Target, the bacterial HTH-type transcriptional regulator NimR: MDELPRPVHARSKSLPGGARKPWHAHPWGQLTYAIKGVLMVRTLHGTFLTPPQWAVWIPPGIEHEVITSVRTERRNFFVDPARVSWTDTVCRVLEVTAFMRELIRVVAALPVEYEEDGPDGRLVQVFLDQLVRLREVAFSLPMPVTPALFDLCSELLRRPDDHRSVGDIARAIGMSERTLARVFQRETGLSFRDWRVRLKLMMSVETLEESRNVTRTAFDCGYDSLSAFIAAYKRQFGHTPGEFLKSLEQ

Starting binder, a nanobody of 125 residues: QVQLVETGGGLVQTGGSLRLSCKASGRTLSDGIMGWFRQAPGKERDFVAKIILNSGRTTYADSVKGRFTISRDNASNMVYLLMNNLKPEDTAVYYCAAPELFGRGLEGAEEVSYWGQGTQVTVSS

Predicted starting complex, target first:
């Protein structure tokens, strides 16, 4: 595609686990959003993970690759850089509001060559206005560099509820527990346990929607108390698990 | 455990400048968010500035925009607040602040999990 057909060009795609779009760049900005699953966006400046209901903004001209570890339902929006005032070269992880989620759904369904001077064009302008207002979150989850640990973490993205002990995991990747702990902490800044708890928290939105059980979700994420989970969930997502469930009922 | 230690406060005349420093320990600063809050006498702790450590993107309270600059040196685990054109209303205890690891942000004091001990800045007329 040599030019955008319109200021915003949407594409929807279902990607299998283990899919990889190799390093590439394009002259327009990109908002990529996971309805389901987790996207991994790698750049020279870092790796960005999006759980469901978060998005990554990829600045124009930035080399990146996209990797999925699980089946992922993705929405991509290619954006004319003249329409967004952001000029820096580092990806942004954006918290998608309920209103922005609906705009994503509706804009993704527009014709490729929607009428710019009519209702569809005004809807796209509202989408762009909301995009630049989204709250940036600091980051999601760091990934290790050592290939065996990277592959382990990628597997855990697919199966967050892996029941193996740390000892069994370490043996499976050819490390002692002591070596795994030391290298993992060095490369990610987190203990392996804390990393896994964090991953489960990030994935908990999908789990909570399916089970409708806040207490069970809390313990599945590795929290020892419901109040600790609720506090962590609210810090992560800006609302309580209970508030999220109520929003599903309308 | 994360510990934050501020330095660089002091007495300065109106229109003067100071640079505050915050040394973080117990966590690598290449990821996450750090910020500064201040507490004037009889007031609550108010947001001053924040920086996203991996991108360097900054946000400022309206009252300090154009006068204050937050920056970081990830290699040294340092965050700085350069304060120019100081006014008497900038008089406060300044606190370095961080959320819990992977906290979503630092929009207000309620999101802070780690505070420094504070450093006094006094701006005389």
């Amino acid at each position: 595609m040599d030019e955008l057909p319109r200021p915003v060009h949407a594409r929807s795609k279902s990607l299998p686990g283990g899919a990889r779009k190799p390093w590439h760049a394009h002259p327009w900005g990109q908002l990529t959003y996971a309805i389901k699953g987790v996207l991994m966006v790698r750049t020279l400046h870092g790796t960005f993970l999006t759980p469901p209901q978060w998005a990554v903004w990829i600045p124009p001209g930035i080399e990146h690759e996209v990797i999925t570890s699980v089946r992922t339902e993705r929405r991509n929006f290619f954006v004319d850089p003249a329409r967004v005032s952001w000029t820096d070269t580092v990806c942004r992880v954006l918290e998608v509001t309920a209103f922005m989620r609906e705009l994503i759904r509706v804009v993704a369904a527009l014709p490729v060559e929607y009428e710019e001077d009519g209702p569809d064009g005004r809807l796209v302008q509202v989408f762009l206005d909301q995009l630049v207002r989204l709250r940036e979150v600091a980051f999601s989850l760091p990934m290790p560099v050592t290939p065996a640990l990277f592959d382990l973490c990628s597997e855990l993205l697919r199966r967050p509820d892996d029941h193996r002990s740390v000892g069994d995991i370490a043996r499976a990747i050819g490390m002692s527990e002591r070596t795994l702990a030391r290298v993992f902490q060095r490369e990610t800044g987190l203990s392996f346990r804390d990393w896994r708890v964090r991953l489960k928290l990030m994935m908990s939105v999908e789990t909570l929607e399916e089970s409708r059980n806040v207490t069970r979700t809390a313990f599945d994420c590795g929290y020892d108390s419901l109040s600790a989970f609720i506090a962590a969930y609210k810090r992560q997502f800006g609302h309580t698990p209970g508030e999220f469930l109520k929003s599903l009922e309308q | 455990q994360v510990q934050l230690v501020e330095t660089g406060g002091g007495l300065v005349q109106t229109g003067g400048s100071l640079r505050l420093s915050c040394k973080a320990s117990g966590r690598t600063l290449s990821d996450g968010i750090m910020g500064w809050f201040r507490q004037a006498p009889g007031k609550e702790r108010d947001f001053v500035a924040k920086i996203i450590l991996n991108s360097g993107r900054t946000t400022y309270a309206d009252s300090v925009k154009g006068r204050f600059t937050i920056s970081r040196d990830n290699a040294s685990n340092m965050v700085y607040l350069l304060m120019n054109n100081l006014k008497p209303e900038d008089t406060a205890v300044y606190y370095c602040a961080a959320p819990e690891l992977f906290g979503r942000g630092l929009e207000g004091a309620e999101e802070v999990s780690y505070w420094g001990q504070g450093t006094q800045v006094t701006v005389s007329s």

The site combined NimR's loop from Arg135 to Ser140 with a patch around Asp88 to Glu95 and helical surface near Arg198 and Arg235. The binder's Ile33 (CDR1) and Ile52 (CDR2) rested on target Ala138, while Arg57 (CDR2) formed salt bridges with target Asp88 and Glu136. From CDR3, Arg104 paired with target Glu95, and Glu107 and Glu111 with target Arg135. Residues are numbered sequentially along each chain, not by an antibody scheme.

All structures and effects on binding were computed, and none was measured. Each mutant was built from, and compared with, the incumbent, the best design up to that point.

## Mutant 1: R57N and F102Y

Carrying R57N and F102Y, the modelled complex appeared far less stable than the incumbent's. Besides its salt bridges, Arg57 had made hydrogen bonds to the backbone of target Val90 and Cys91, and Phe102 in CDR3 had lain against target Leu190 and Arg198. The mutant could not be placed reliably. A short, neutral asparagine probably could not replace the arginine, although the tyrosine may have contributed.

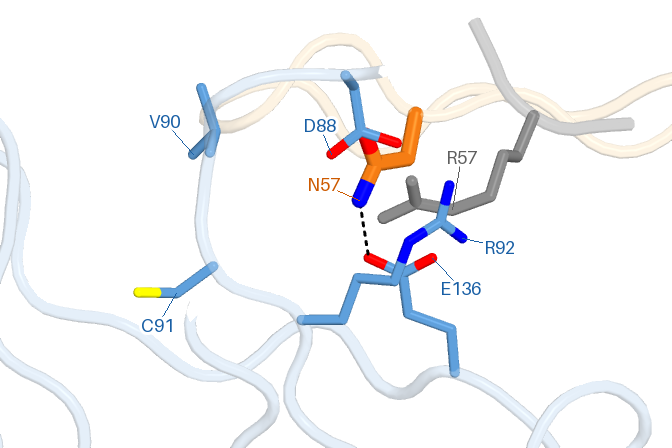
R57N near target Asp88, Val90, Cys91 and Glu136, with the old side chain gray, the new one orange and target residues blue. These views use one predicted model apiece and draw its polar contacts as dashes; the description keeps to bonds found in a majority of the models.

## Mutant 2: D31Y, S55T and R104F

D31Y, S55T and R104F were predicted to render the binder less potent at binding NimR. Asp31 had only grazed target Phe139, and Ser55 had touched target Val90. Arg104 had more to lose, since phenylalanine cannot form its salt bridge with target Glu95. With no dependable pose, however, the cause remained uncertain.

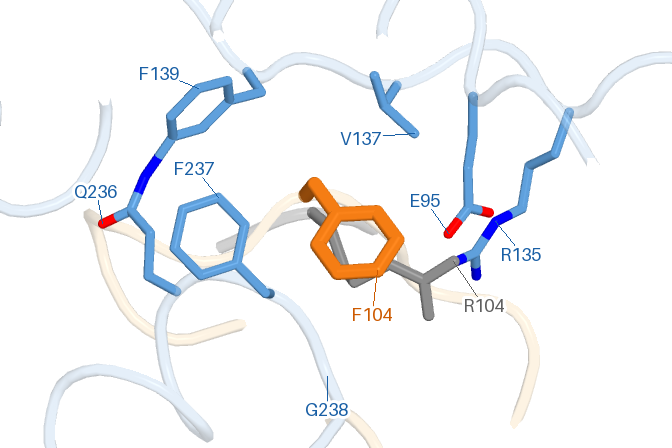
R104F among target Glu95, Arg135, Gln236 and Phe237.

## Mutant 3: I52F and S55T

Introduced together into CDR2, I52F and S55T were a predicted improvement for binding. Phe52 kept the isoleucine's contacts with target Glu136 and Ala138 and added Val137, while Thr55 stayed against target Val90. The binder's Asp31 and Asn54 both gained hydrogen bonds to target Ser140. The broader aromatic side chain may have seated CDR2 better on the loop, though neither edit was tried alone. Both were carried forward.

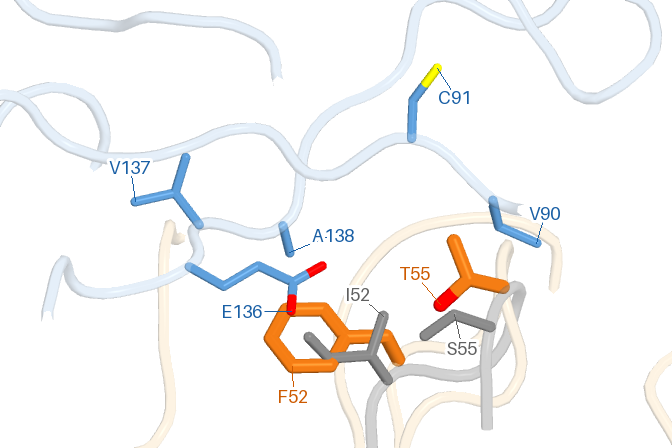
I52F and S55T beside target Val90, Glu136, Val137 and Ala138.

## Mutant 4: G103V and R104V

The binder with G103V and R104V was expected to bind less avidly than the incumbent. Val103 reached target Val137, but Val104 only brushed the surface, where arginine had paired with target Glu95 and lain along Arg235 to Gly238. The binder's Glu107 also lost its salt bridge to target Arg135, and Asn54 its bond to target Ser140. The new hydrophobic contact apparently did not repay these losses.

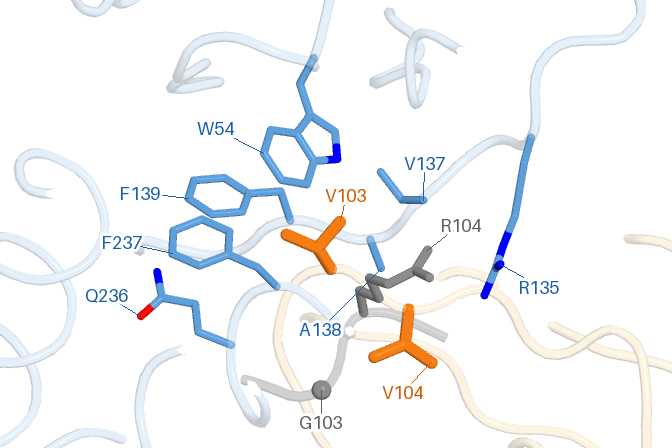
G103V and R104V near target Arg135, Val137, Ala138 and Phe237.

## Mutant 5: L101N and F102L

With L101N and F102L, the computed complex appeared less stable than the incumbent's. Phe102 had covered target Leu190, Asp194 and Arg198, whereas Leu102 lay against target Gln236 and made a backbone hydrogen bond with Arg235. Asn101 met target Gly238, where leucine had been only loosely engaged. The rearrangement may have cost more than it brought, since the binder's Arg104 lost its salt bridge to target Glu95 and Asp31 its bond to target Ser140.

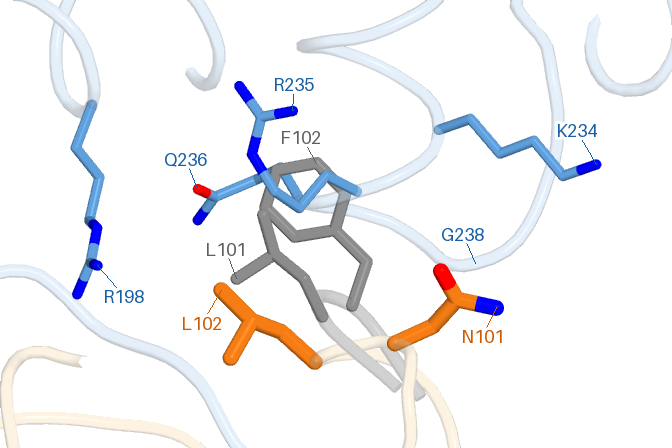
L101N and F102L near target Arg198, Arg235, Gln236 and Gly238, with the old binder laid onto the new pose.

## Mutant 6: L101N and G103V

L101N and G103V were predicted to leave the binder less potent than the incumbent. Val103, replacing a glycine that had made little contact, settled against target Val137, Gln236 and Phe237 and formed a backbone hydrogen bond with Ala138. Asn101 merely skimmed the surface. Both of the binder's hydrogen bonds to target Ser140 disappeared, which may have outweighed the valine's gains.

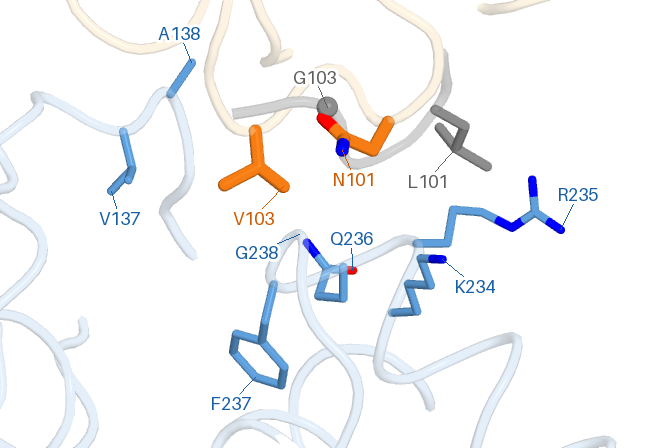
L101N and G103V near target Val137, Ala138, Gln236 and Phe237, with the old binder laid onto the new pose.

## Mutant 7: L101R and E111Y

In CDR3, L101R and E111Y were a large predicted setback for binding. Leu101 had been marginal, but Glu111 had formed a salt bridge with target Arg135. No credible pose emerged. Removing an acid and adding a base plausibly suited this arginine-rich surface poorly.

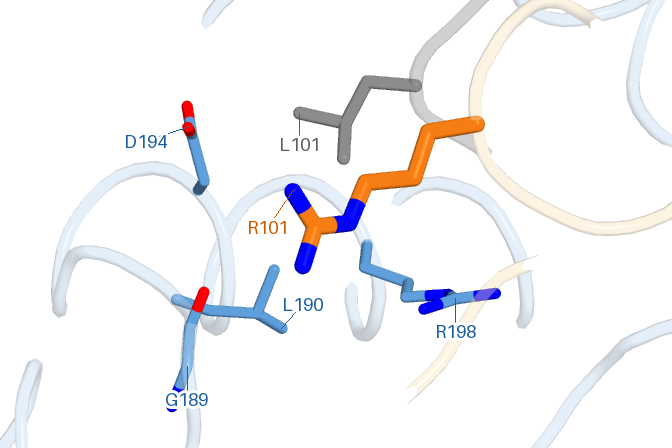
L101R near target Leu190, Asp194 and Arg198, with the mutant laid onto the incumbent's pose.

## Mutant 8: S30V, L101N and G103V

The binder with S30V, L101N and G103V was expected to bind more avidly than the incumbent. Ser30 in CDR1 had scarcely reached the target, whereas Val30 rested on target Gly189 and Leu190. The pose shifted, placing Asn101 against target Arg235 and Val103 against target Glu95, Arg135 and Phe237. The binder's Asp31 now bonded to the backbone of target Ser140.

Only S30V separated this mutant from mutant 6, so it made the difference in this background, probably by giving CDR1 a hydrophobic foothold. All three edits were kept.

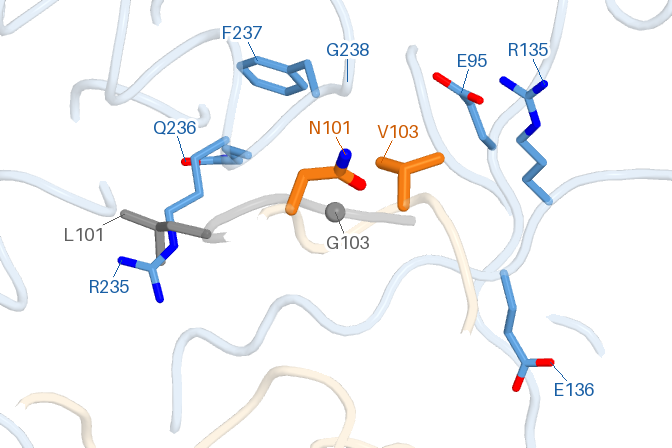
L101N and G103V near target Glu95, Arg135, Arg235 and Phe237, with the old binder laid onto the new pose.

## Mutant 9: F52I, R57L and V103W

Carrying F52I, R57L and V103W, the modelled complex appeared much less stable than the incumbent's, and its arrangement was uncertain. Phe52 had leaned on target Glu136, with which Arg57 formed a salt bridge that leucine cannot make. Tryptophan may also have been too bulky for Val103's place among target Glu95, Arg135 and Phe237.

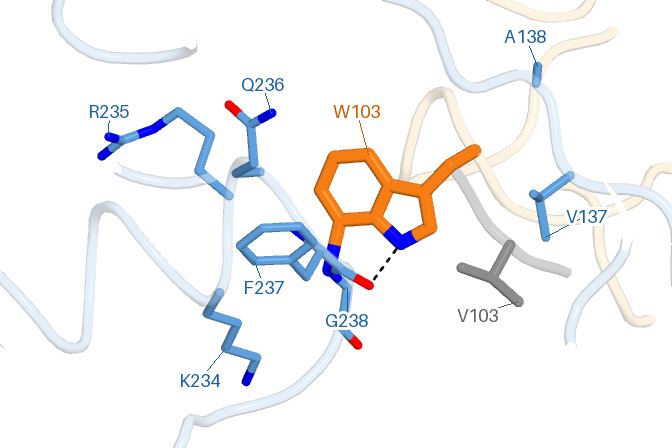
V103W near target Val137, Ala138, Arg235 and Phe237.

## Mutant 10: F102L and R104V

F102L and R104V were predicted to make the binder more potent than the incumbent. Leu102 preserved the phenylalanine's backbone hydrogen bonds with target Ala138 and Arg235 and its contacts with Phe139 and Gln236. In the shifted pose, Arg104 had no salt bridge and sat close to the like charge of target Arg135. Valine removed that charge, and the binder's Val103 gained a backbone hydrogen bond to target Arg135.

Relief of repulsion was a likely explanation, and would account for R104V faring differently in mutant 4, where the arginine still had an acidic partner. Both edits were carried forward.

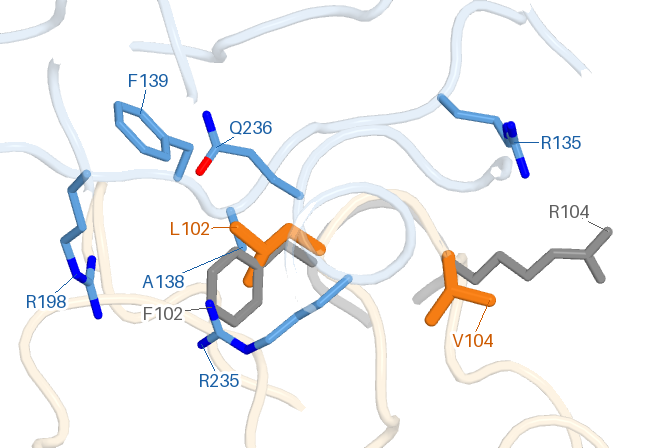
F102L and R104V near target Arg135, Ala138, Phe139 and Arg235.

## Mutant 11: N54A and R57L

Introduced into CDR2, N54A and R57L were a severe setback for predicted binding. Asn54 had made hydrogen bonds to the backbone of target Val137 and Phe139, and Arg57 had paired with target Glu136. Neither replacement has a polar side chain, which may explain why no convincing pose was found.

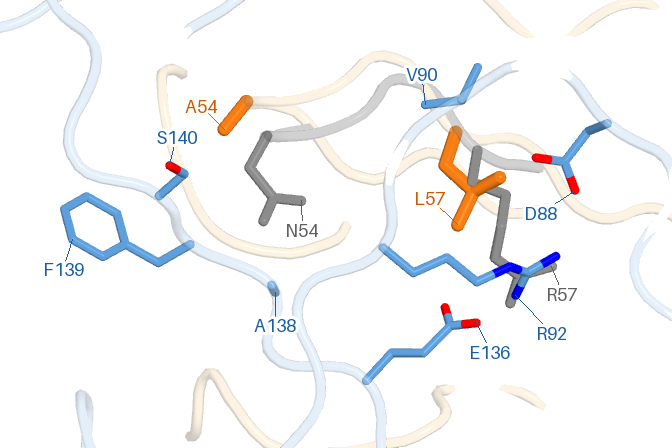
N54A and R57L near target Asp88, Glu136, Phe139 and Ser140.

## Mutant 12: F52K and R57A

The binder with F52K and R57A was expected to bind far less avidly than the incumbent, and could not be positioned reliably. Both original residues had contacted target Glu136, and Arg57 had also stretched across target Asp88, Val90 and Arg92. A positive charge at binder position 52 apparently did not substitute for the arginine's reach and the lost aromatic ring.

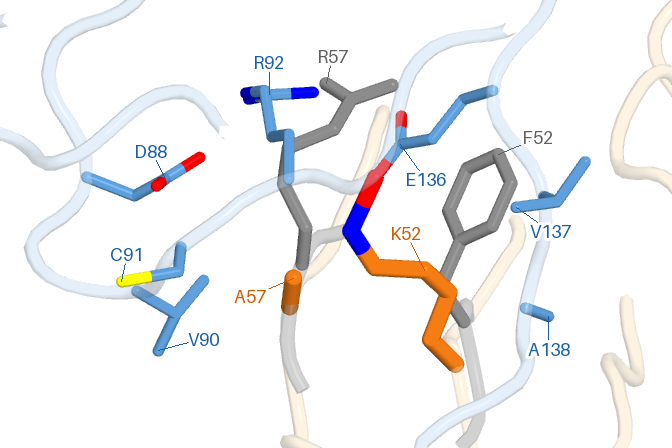
F52K and R57A near target Asp88, Val90, Arg92 and Glu136.

## Mutant 13: G56H and G108D

With G56H and G108D, the computed complex appeared about as stable as the incumbent's. Neither glycine had made lasting contact with NimR. His56 in CDR2 only brushed target His45, and Asp108 in CDR3 found no steady partner, so both positions seemed peripheral. The edits were not kept.

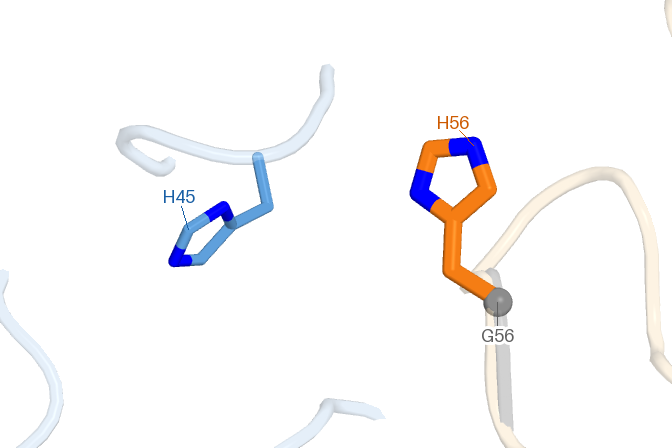
G56H beside target His45.

## Mutant 14: D31S and I33V

D31S and I33V were predicted to render the binder less potent than the incumbent. Ser31 made a hydrogen bond in place of the aspartate's salt bridge with target Arg198, and lost the bond to the backbone of target Ser140. The shorter Val33 hardly reached target Ala138, and the binder's Val103 lost its bond to target Arg135. Trimming both side chains probably loosened the hold of CDR1.

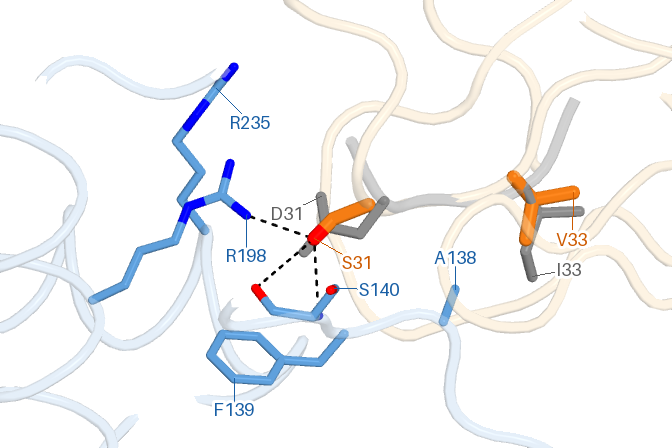
D31S and I33V near target Ala138, Phe139, Ser140 and Arg198.

## Mutant 15: N101D and L102G

Introduced into CDR3, N101D and L102G were a roughly neutral change for predicted binding. Asp101 stayed against target Arg235. Gly102 retained the backbone hydrogen bond to that residue but gave up leucine's other contacts. New interactions may have compensated, including the binder's Thr28 against target Leu190 and a hydrogen bond from Asp31 to target Gln236. The incumbent stayed.

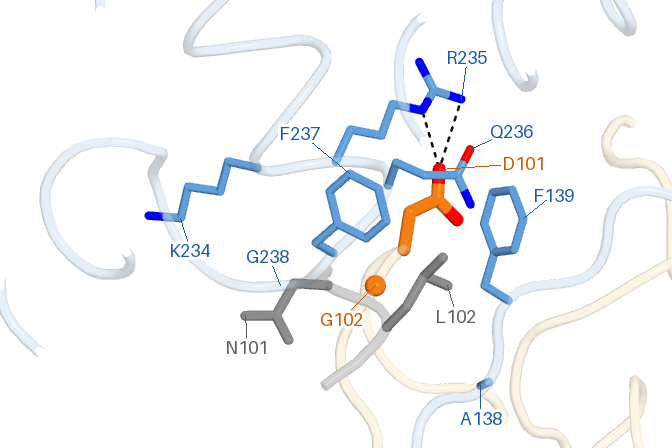
N101D and L102G near target Ala138, Phe139, Arg235 and Gln236.

## Mutant 16: D31M, F52K and R57Y

The binder with D31M, F52K and R57Y was expected to bind much less avidly than the incumbent. The edits removed Asp31's salt bridge with target Arg198, Arg57's with target Glu136, and the aromatic ring beside Glu136. No trustworthy pose resulted, perhaps because charge pairing failed in two binder loops at once.

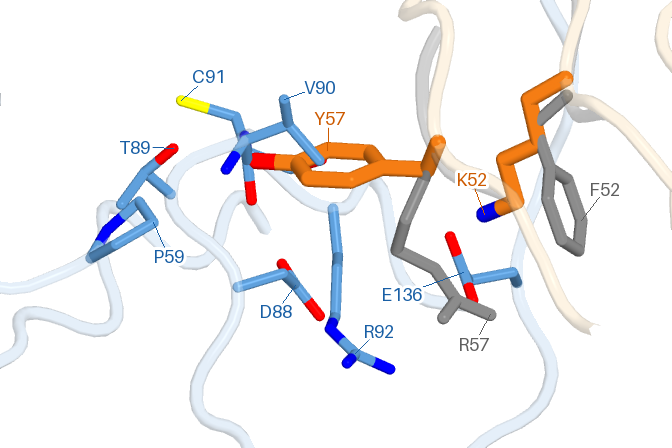
F52K and R57Y near target Asp88, Val90, Arg92 and Glu136, with the mutant laid onto the incumbent's pose.

## What the predictions favored

The best design was mutant 10, which carried S30V, I52F, S55T, L101N, F102L, G103V and R104V. Its predicted binding was far better than the starting binder's, and its interface was modelled with moderate confidence.

Final sequence: QVQLVETGGGLVQTGGSLRLSCKASGRTLVDGIMGWFRQAPGKERDFVAKIFLNTGRTTYADSVKGRFTISRDNASNMVYLLMNNLKPEDTAVYYCAAPENLVVGLEGAEEVSYWGQGTQVTVSS

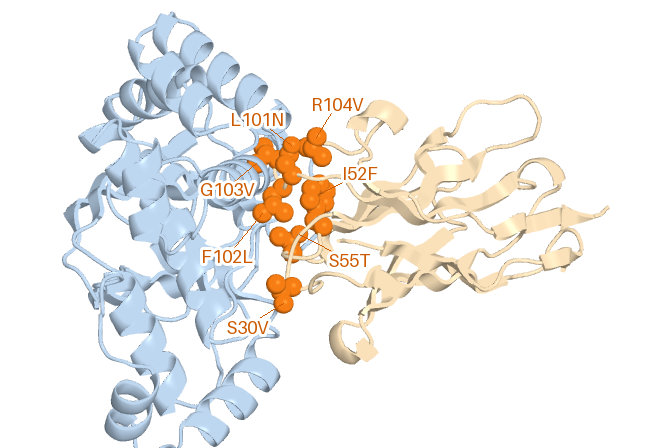
The final complex, with the target pale blue, the binder pale orange and side chains that differ from the start as orange spheres.

The predictions favored a binder that gripped NimR's loop from Arg135 to Ser140 with all three CDRs. In CDR2, this meant Phe52 and Arg57 against target Glu136, with Asn54 bonding to the loop's backbone. Every mutant lacking Arg57 fared far worse, although each carried other edits too. In CDR1, they favored a small hydrophobic residue at position 30 for target Gly189 and Leu190, an acid at 31 for target Arg198, and isoleucine at 33 to reach target Ala138.

In CDR3, they favored the backbone of position 102 bonding to target Arg235, with latitude in its side chain, and, once Val30 was present, a compact valine at 103 against target Phe237. Arginine at 104 seemed useful only while it could pair with target Glu95. The changes to avoid were stripping the polar side chains from binder positions 31, 54 and 57, and leaving an unpaired positive charge beside NimR's arginines.